A surface that mixes charged helices, exposed hydrophobic side chains and open loop backbone asks a binder to cover nonpolar groups without stranding polar ones. The site considered here, on a Lactobacillaceae ribosomal protein eL8/eL30/eS12/Gadd45 domain-containing protein, posed this problem to a nanobody.

Target sequence: MKAQQQILQLLGIARRADKIVSGEAQVIRQLPQRKLKLVFLATDATPTAAKKINDKCQFYQVIVDQSFKRNELSQAIGMARSVVALTDEGFTRKILSLLKNNQENRSTRENGE

Starting nanobody: QVQLVESGGGLVQAGGSLRLSCTASGRTISTFTMAWFRQAPGKERDRVSAISPSGDDTWYHDSVKGRFTISRDNAKNTVYLQMNSLKPEDTAVYYCAAIGLSSGKLSRFIFYWGQGTQVTVSS

Co-folded model of the target and the binder:
């Protein structure tokens, strides 16, 4: 199973375990509470939404992933959403491991530095 | 690469005021969260205040709330810290920091630091 498919399956599990916050407004409202561990921002989010989320996550020092389109995130959690956040350390650690392995493999292939 | 240079530090009596400036070169600060940190002798560097790229979000350490005000002027590529009602415990080297997100699918925070400016508050 590809890492991206595993991540989306884990997001579905996390949603059913009540370990996510979804939607731009809810994520922005909850970022100051320091409970959000990882934010997924759809690659096809509007420029305005993307800027708001990226600026807030930069300010509150929350990692953002932009590996998935809106339809992928929406299908994974069963709700139409461009922004999804994890609140759980366990899910976050596992998903970050999968994301870093994918990014690390890309960097190795592309790294001429 | 962004270069940050702080100014405005010095010696001031308790109850006095200072205004710190941090001017950036090499890159505009308009996309960075800007922050002030301070480090007193024998202590770790602590976050004092932060301001979002637009200026809409600010944060202050509880020890400085109501006394310090962070602001930015993106056109001048400068961030400020207005420090009022200064206390001897505010004595420290004050550092400007720019905080950005790395490019790529998974973000990383990148910190750029100034050299610092000394603030000394006498009794």
């Amino acid at each position: 199973m590809k890492a991206q498919q595993q991540i989306l399956q884990l997001l579905g599990i996390a949603r059913r375990a009540d370990k996510i916050v979804s939607g731009e407004a809810q994520v922005i409202r909850q970022l100051p509470q320091r409970k959000l561990k990882l934010v997924f921002l759809a690659t096809d989010a509007t420029p305005t939404a993307a800027k708001k989320i990226n600026d807030k996550c930069q300010f509150y020092q929350v990692i953002v992933d932009q590996s998935f389109k809106r339809n992928e995130l929406s299908q994974a959690i069963g709700m139409a959403r461009s922004v999804v956040a994890l609140t759980d350390e366990g899910f976050t650690r596992k998903i970050l491991s999968l994301l870093k392995n994918n990014q690390e493999n890309r960097s190795t292939r592309e790294n001429g530095e | 690469q962004v270069q940050l240079v702080e100014s405005g530090g010095g010696l001031v009596q308790a109850g006095g005021s200072l205004r710190l400036s941090c001017t950036a070169s090499g890159r505009t600060i308009s996309t960075f969260t800007m922050a002030w940190f301070r480090q007193a002798p024998g202590k770790e560097r602590d976050r004092v205040s932060a301001i979002s790229p637009s200026g809409d979000d600010t944060w202050y350490h509880d020890s400085v709330k109501g006394r310090f005000t962070i602001s930015r002027d993106n056109a001048k590529n400068t961030v400020y810290l207005q420090m009022n009602s200064l206390k001897p415990e505010d004595t420290a080297v004050y550092y400007c920091a720019a905080i950005g997100l790395s490019s790529g699918k998974l973000s990383r925070f990148i910190f750029y630091w100034g050299q610092g400016t000394q603030v000394t508050v006498s009794s």

All structures and outcomes were predictions, with no affinity measurements behind them. Numbering is sequential along each chain, and residues belong to the nanobody unless marked as the target's.

Initially, CDR1 and CDR2 met the helix bearing target Gln58 and Phe59, while CDR3 paired with the backbone of target Val64 and Gln66. Each trial was built on and compared with the best design so far, called the working design.

## Trial 1: positions 57, 58 and 106

The combination p.Asp57Leu + p.Thr58Ser + p.Leu106Glu left predicted binding about unchanged and was not kept. Leu57 gave up a salt bridge to target Lys56 and lay against target Phe59 and Tyr60. Glu106 left the patch around target Ile63, Leu96 and Leu99. The nanobody also shifted, so rearranged contacts may have offset these losses.

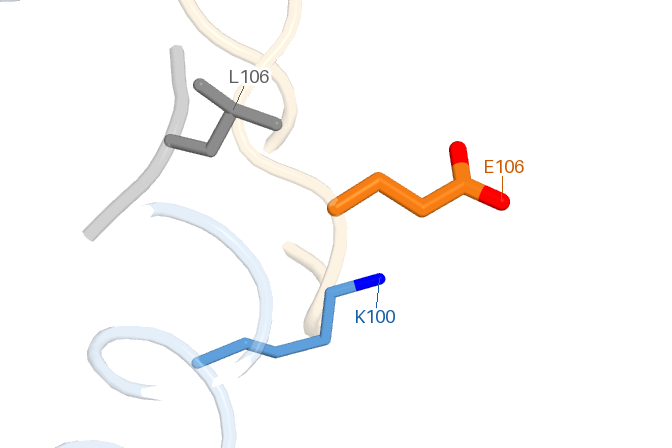
The p.Leu106Glu edit near target Lys100, with the old binder laid onto the new pose (old side chain gray, new orange, target blue). These views use one predicted model apiece and draw its polar contacts as dashes; the text follows the consensus of the predictions, so the two can differ.

## Trial 2: positions 101, 106 and 109

A large predicted loss followed p.Leu101Val + p.Leu106Met + p.Phe109Val. Val101 withdrew from target Asn54 and only grazed target Gln58, Met106 lost target Asp65 and Leu96, and Val109 no longer reached target Gln61 and Val62. Thinner packing across CDR3 was the likely cause.

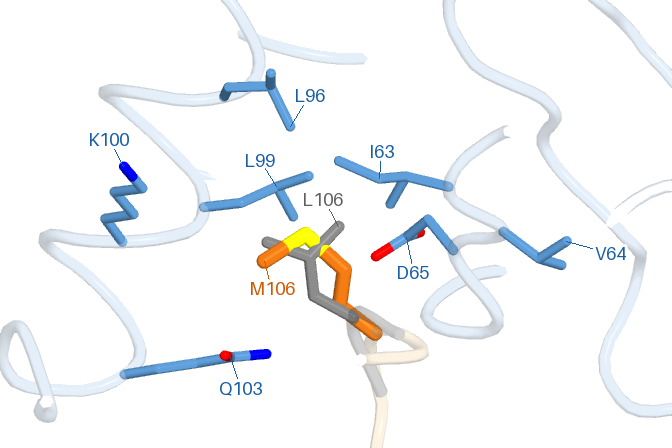
The p.Leu106Met edit among target Ile63, Leu96 and Leu99.

## Trial 3: positions 32, 51 and 109

The set p.Phe32Asp + p.Ile51Val + p.Phe109Ser was computed to be strongly unfavorable. Ser109 had no stable partner, and Thr31 and Thr33 lost their backbone hydrogen bonds to target Gln58. Positions 32 and 51 hardly met the target, but may have supported the loops.

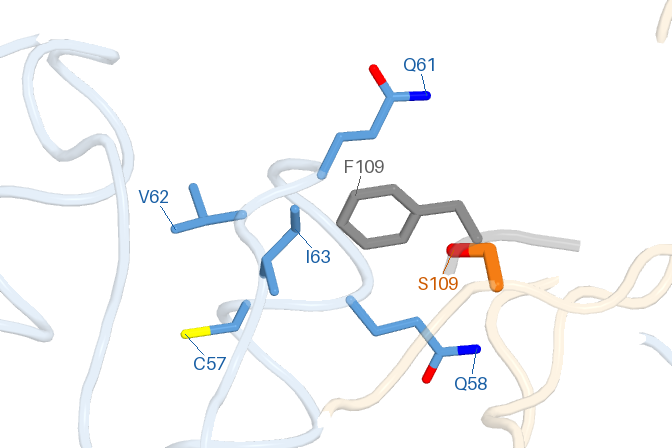
The p.Phe109Ser edit beside target Gln58, Gln61 and Val62.

## Trial 4: position 107

Alone, p.Ser107Ala gave a predicted loss. Alanine preserved the backbone pairing with target Val64, but lost serine's packing and side-chain hydrogen bond there. The side chain apparently reinforced the pairing.

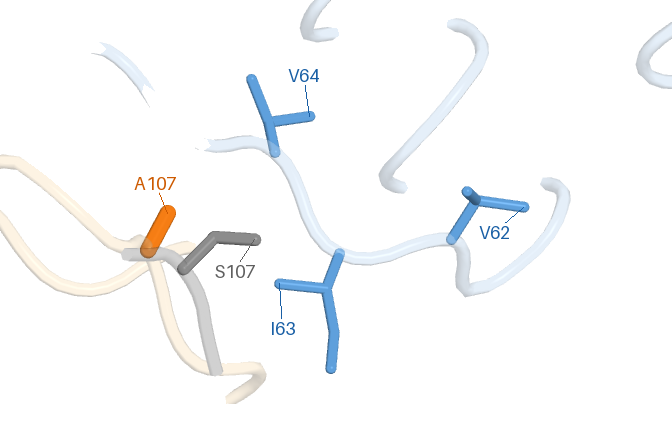
The p.Ser107Ala edit alongside target Val62, Ile63 and Val64.

## Trial 5: position 53

In CDR2, p.Pro53Tyr produced a large predicted loss. Tyrosine still rested on target Asp55 and also reached target Lys51, so the contacts did not explain the result. Proline's rigid ring may have held the loop in a useful shape.

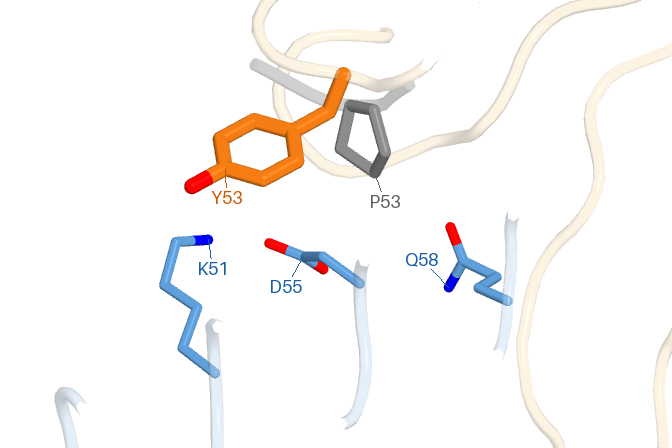
The p.Pro53Tyr edit near target Lys51, Asp55 and Gln58.

## Trial 6: positions 59, 106 and 107

Together, p.Trp59Phe + p.Leu106Ile + p.Ser107Leu were computed to be unfavorable. Position 59 stayed peripheral. Ile106, branched nearer its backbone, lost target Asp65 and Leu96, while Leu107 lay against target Val64 without a side-chain hydrogen bond. Either could have contributed, as could framework Arg47 approaching the like-charged target Arg34.

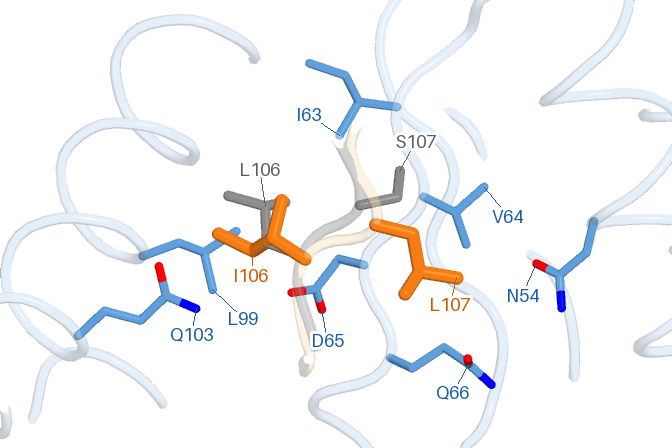
The p.Leu106Ile + p.Ser107Leu edits near target Ile63, Val64 and Leu99.

## Trial 7: position 101

The edit p.Leu101Phe gave a predicted gain and entered the working design. Phenylalanine retained target Asn54 and Gln58 and extended to target Cys57 and Val64. Its larger ring probably filled the space between the target's helix and loop more fully.

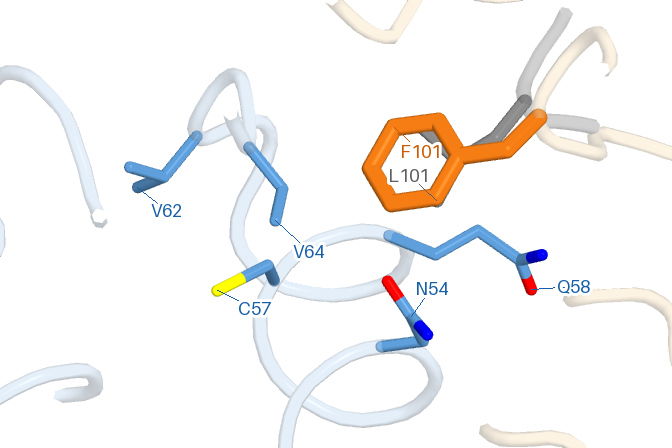
The p.Leu101Phe edit among target Asn54, Cys57, Gln58 and Val64.

## Trial 8: positions 53, 58 and 105

For p.Pro53Arg + p.Thr58Ile + p.Lys105Arg, the result was a predicted loss. Arg53 formed a salt bridge with target Asp55, Ile58 remained marginal, and Arg105 approached the like-charged target Arg106. Asp57 also lost its hold on target Tyr60. Removing proline may again have cost more than the new contacts supplied, although it was not isolated here.

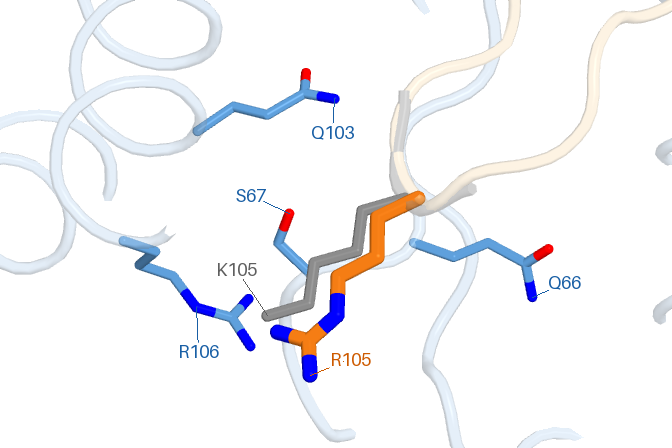
The p.Lys105Arg edit near target Gln66, Ser67 and Arg106.

## Trial 9: positions 105, 107 and 108

The CDR3 edits p.Lys105Arg + p.Ser107Lys + p.Arg108Glu were computed to be favorable and were carried forward. Both backbone pairings survived, and Arg105 added contact with target Ser67. Lys107 lay along target Val64 and replaced serine's side-chain hydrogen bond with one to target Gln66. Glu108 only brushed target Lys100, but its charge may have suited this basic region better.

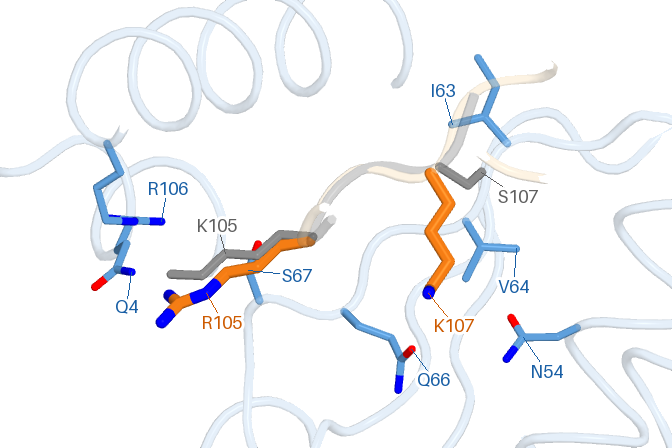
The p.Lys105Arg + p.Ser107Lys edits beside target Val64, Gln66 and Ser67.

## Trial 10: position 111

With p.Phe111Glu, predicted binding stayed level, and the working design stood. Phenylalanine had only skimmed target Gln61, and glutamate found no lasting partner, so little seemed at stake.

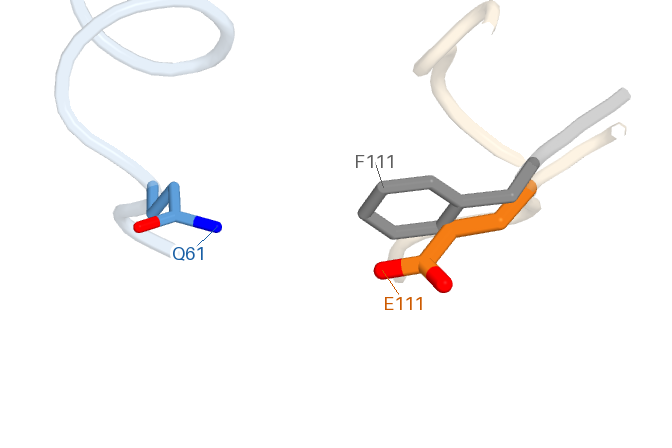
The p.Phe111Glu edit near target Gln61.

## Trial 11: positions 31, 101 and 106

Combining p.Thr31Ser + p.Phe101Asn + p.Leu106Arg brought a large predicted loss. Ser31 kept the backbone hydrogen bond to target Gln58. Asn101, however, surrendered nearly all of the ring's contacts, and Arg106 retained only target Ile63. Polar groups probably served these largely nonpolar sites poorly in this pose.

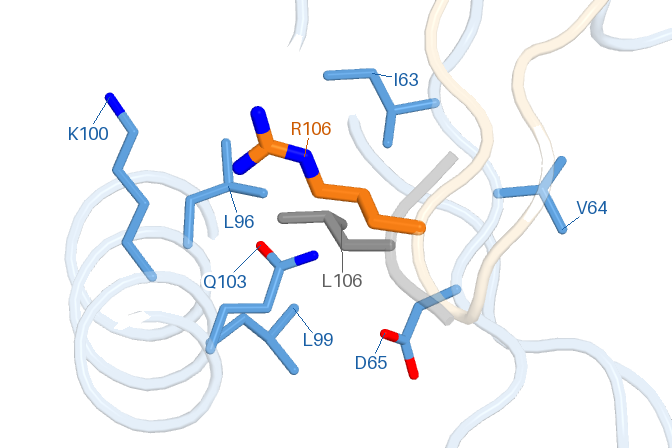
The p.Leu106Arg edit facing target Ile63, Leu96, Leu99 and Lys100.

## Trial 12: positions 57, 107 and 111

The variant p.Asp57Phe + p.Lys107Ile + p.Phe111Thr was computed to be highly unfavorable. Phe57 lay on the helix but could not form the salt bridge to target Lys56, and Ile107 lost the hydrogen bonds to target Val64 and Gln66. These losses likely mattered more than the peripheral change at 111.

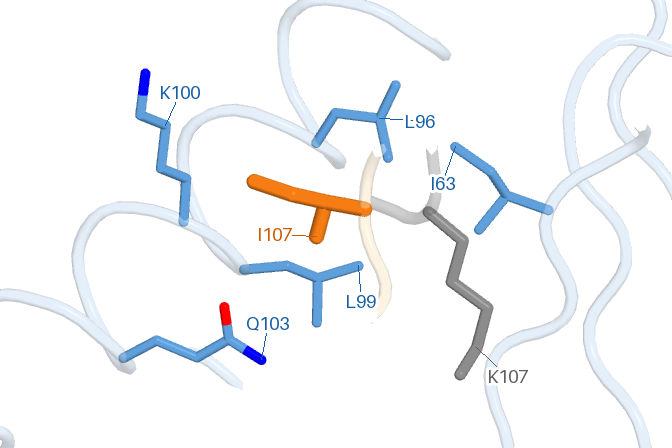
The p.Lys107Ile edit near target Ile63, Leu96 and Lys100, with the old binder laid onto the new pose.

## Trial 13: position 32

In CDR1, p.Phe32Tyr was computed to be roughly neutral and was not adopted. Either ring made only glancing contact with target Gln58, and the added hydroxyl gained no target partner.

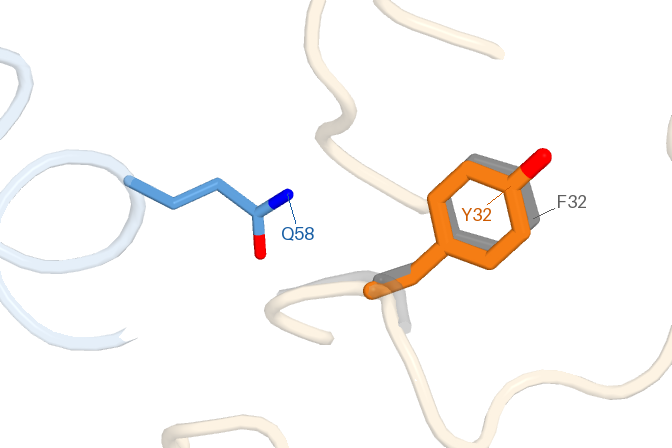
The p.Phe32Tyr edit beside target Gln58.

## Trial 14: positions 101, 107 and 109

From p.Phe101Arg + p.Lys107Ser + p.Phe109Leu came a large predicted loss. Arg101 gained hydrogen bonds and a salt bridge to target Asp55, but left target Cys57 and Val64. Ser107 kept only its backbone pairing, and Leu109 lost target Val62 and Ile63. The new polar bonds apparently could not repay the lost packing.

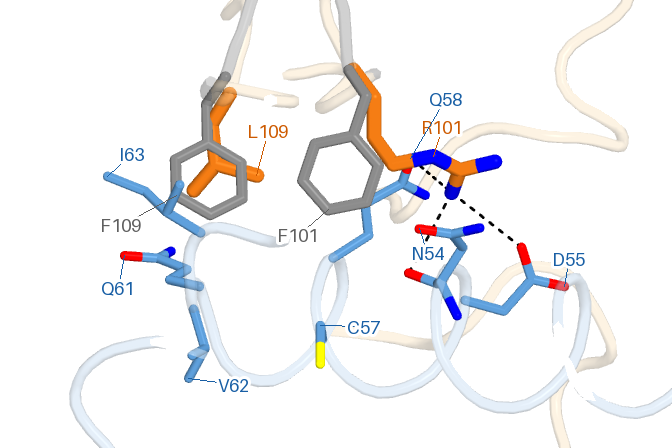
The p.Phe101Arg + p.Phe109Leu edits near target Asn54, Asp55, Gln58 and Gln61.

## Trial 15: positions 50, 100 and 112

The edits p.Ala50Arg + p.Gly100Ala + p.Tyr112Pro led to a large predicted loss. The nanobody could not be placed reliably, so contacts offered no explanation. None of the original residues had much contact with the target, and crowding or backbone strain may have distorted the loops.

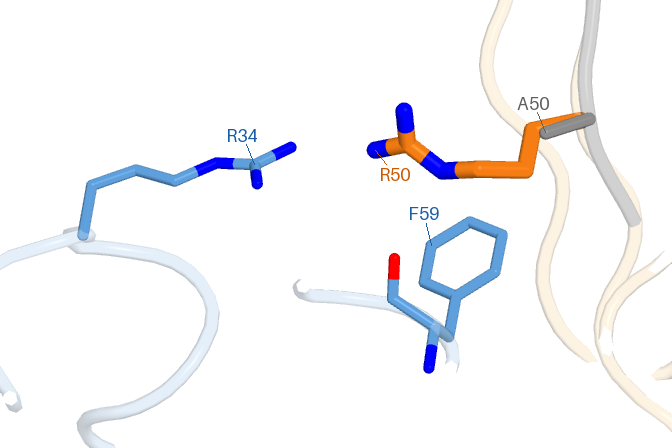
The p.Ala50Arg edit near target Arg34 and Phe59, with the variant laid onto the earlier pose.

## Trial 16: positions 54, 58 and 109

Introducing p.Ser54Glu + p.Thr58Ile + p.Phe109Leu yielded a predicted gain, and all three were retained. Where serine had no stable contact, Glu54 formed a salt bridge with target Lys51, despite the nearby target Asp55. Ile58 stayed marginal, Trp59 settled against target Phe59, and Leu109 kept only target Gln61. The added CDR2 contacts plausibly outweighed the reduced packing at 109.

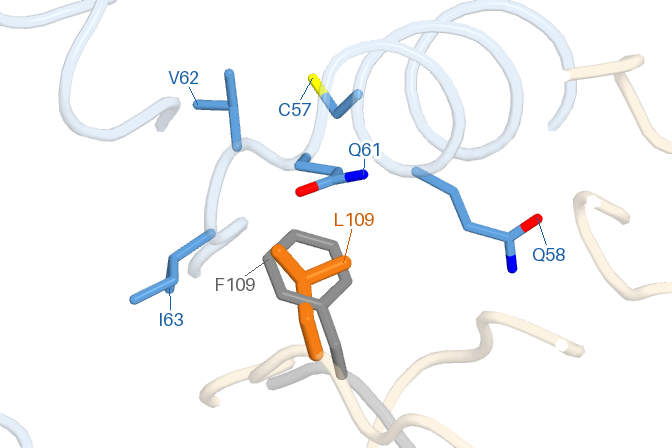
The p.Phe109Leu edit beside target Gln61, Val62 and Ile63.

## The resulting interface

The best design carried p.Ser54Glu + p.Thr58Ile + p.Leu101Phe + p.Lys105Arg + p.Ser107Lys + p.Arg108Glu + p.Phe109Leu. It showed a large predicted gain over the start, with a confidently modelled interface.

Final nanobody: QVQLVESGGGLVQAGGSLRLSCTASGRTISTFTMAWFRQAPGKERDRVSAISPEGDDIWYHDSVKGRFTISRDNAKNTVYLQMNSLKPEDTAVYYCAAIGFSSGRLKELIFYWGQGTQVTVSS

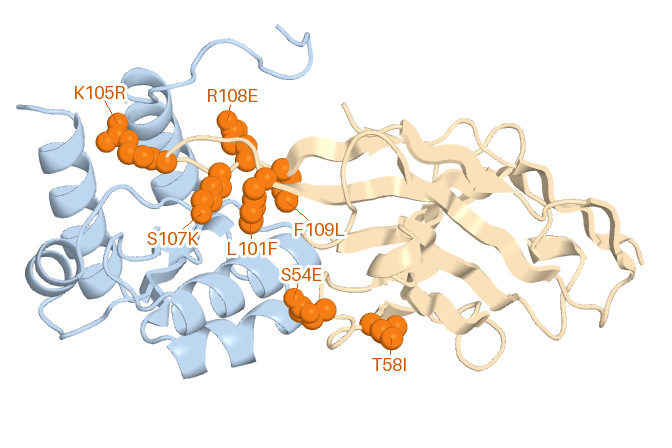
The final complex, with the target pale blue, the nanobody pale orange and the changed side chains as orange spheres.

In CDR3, the predictions favored phenylalanine at 101, the only gain traced to a single edit, and backbone pairing through 105 and 107, with a side chain at 107 that both packed and hydrogen-bonded. They also favored leucine at 106 and a bulky hydrophobic residue at 109, although these were changed only in combinations. Along the target helix, the preferred design held target Gln58 through Thr31 and Thr33 and kept Pro53. Its acidic Glu54, Asp57 and Glu108 paired with target Lys51, Lys56 and Lys100, respectively.

The predictions disfavored variants with small or polar residues at 101, small ones at 109, or replacements for Pro53. Replacing Leu106 was tolerated only once, alongside a shifted pose. An added salt bridge did not rescue designs that also gave up the proline or the aromatic packing at 101.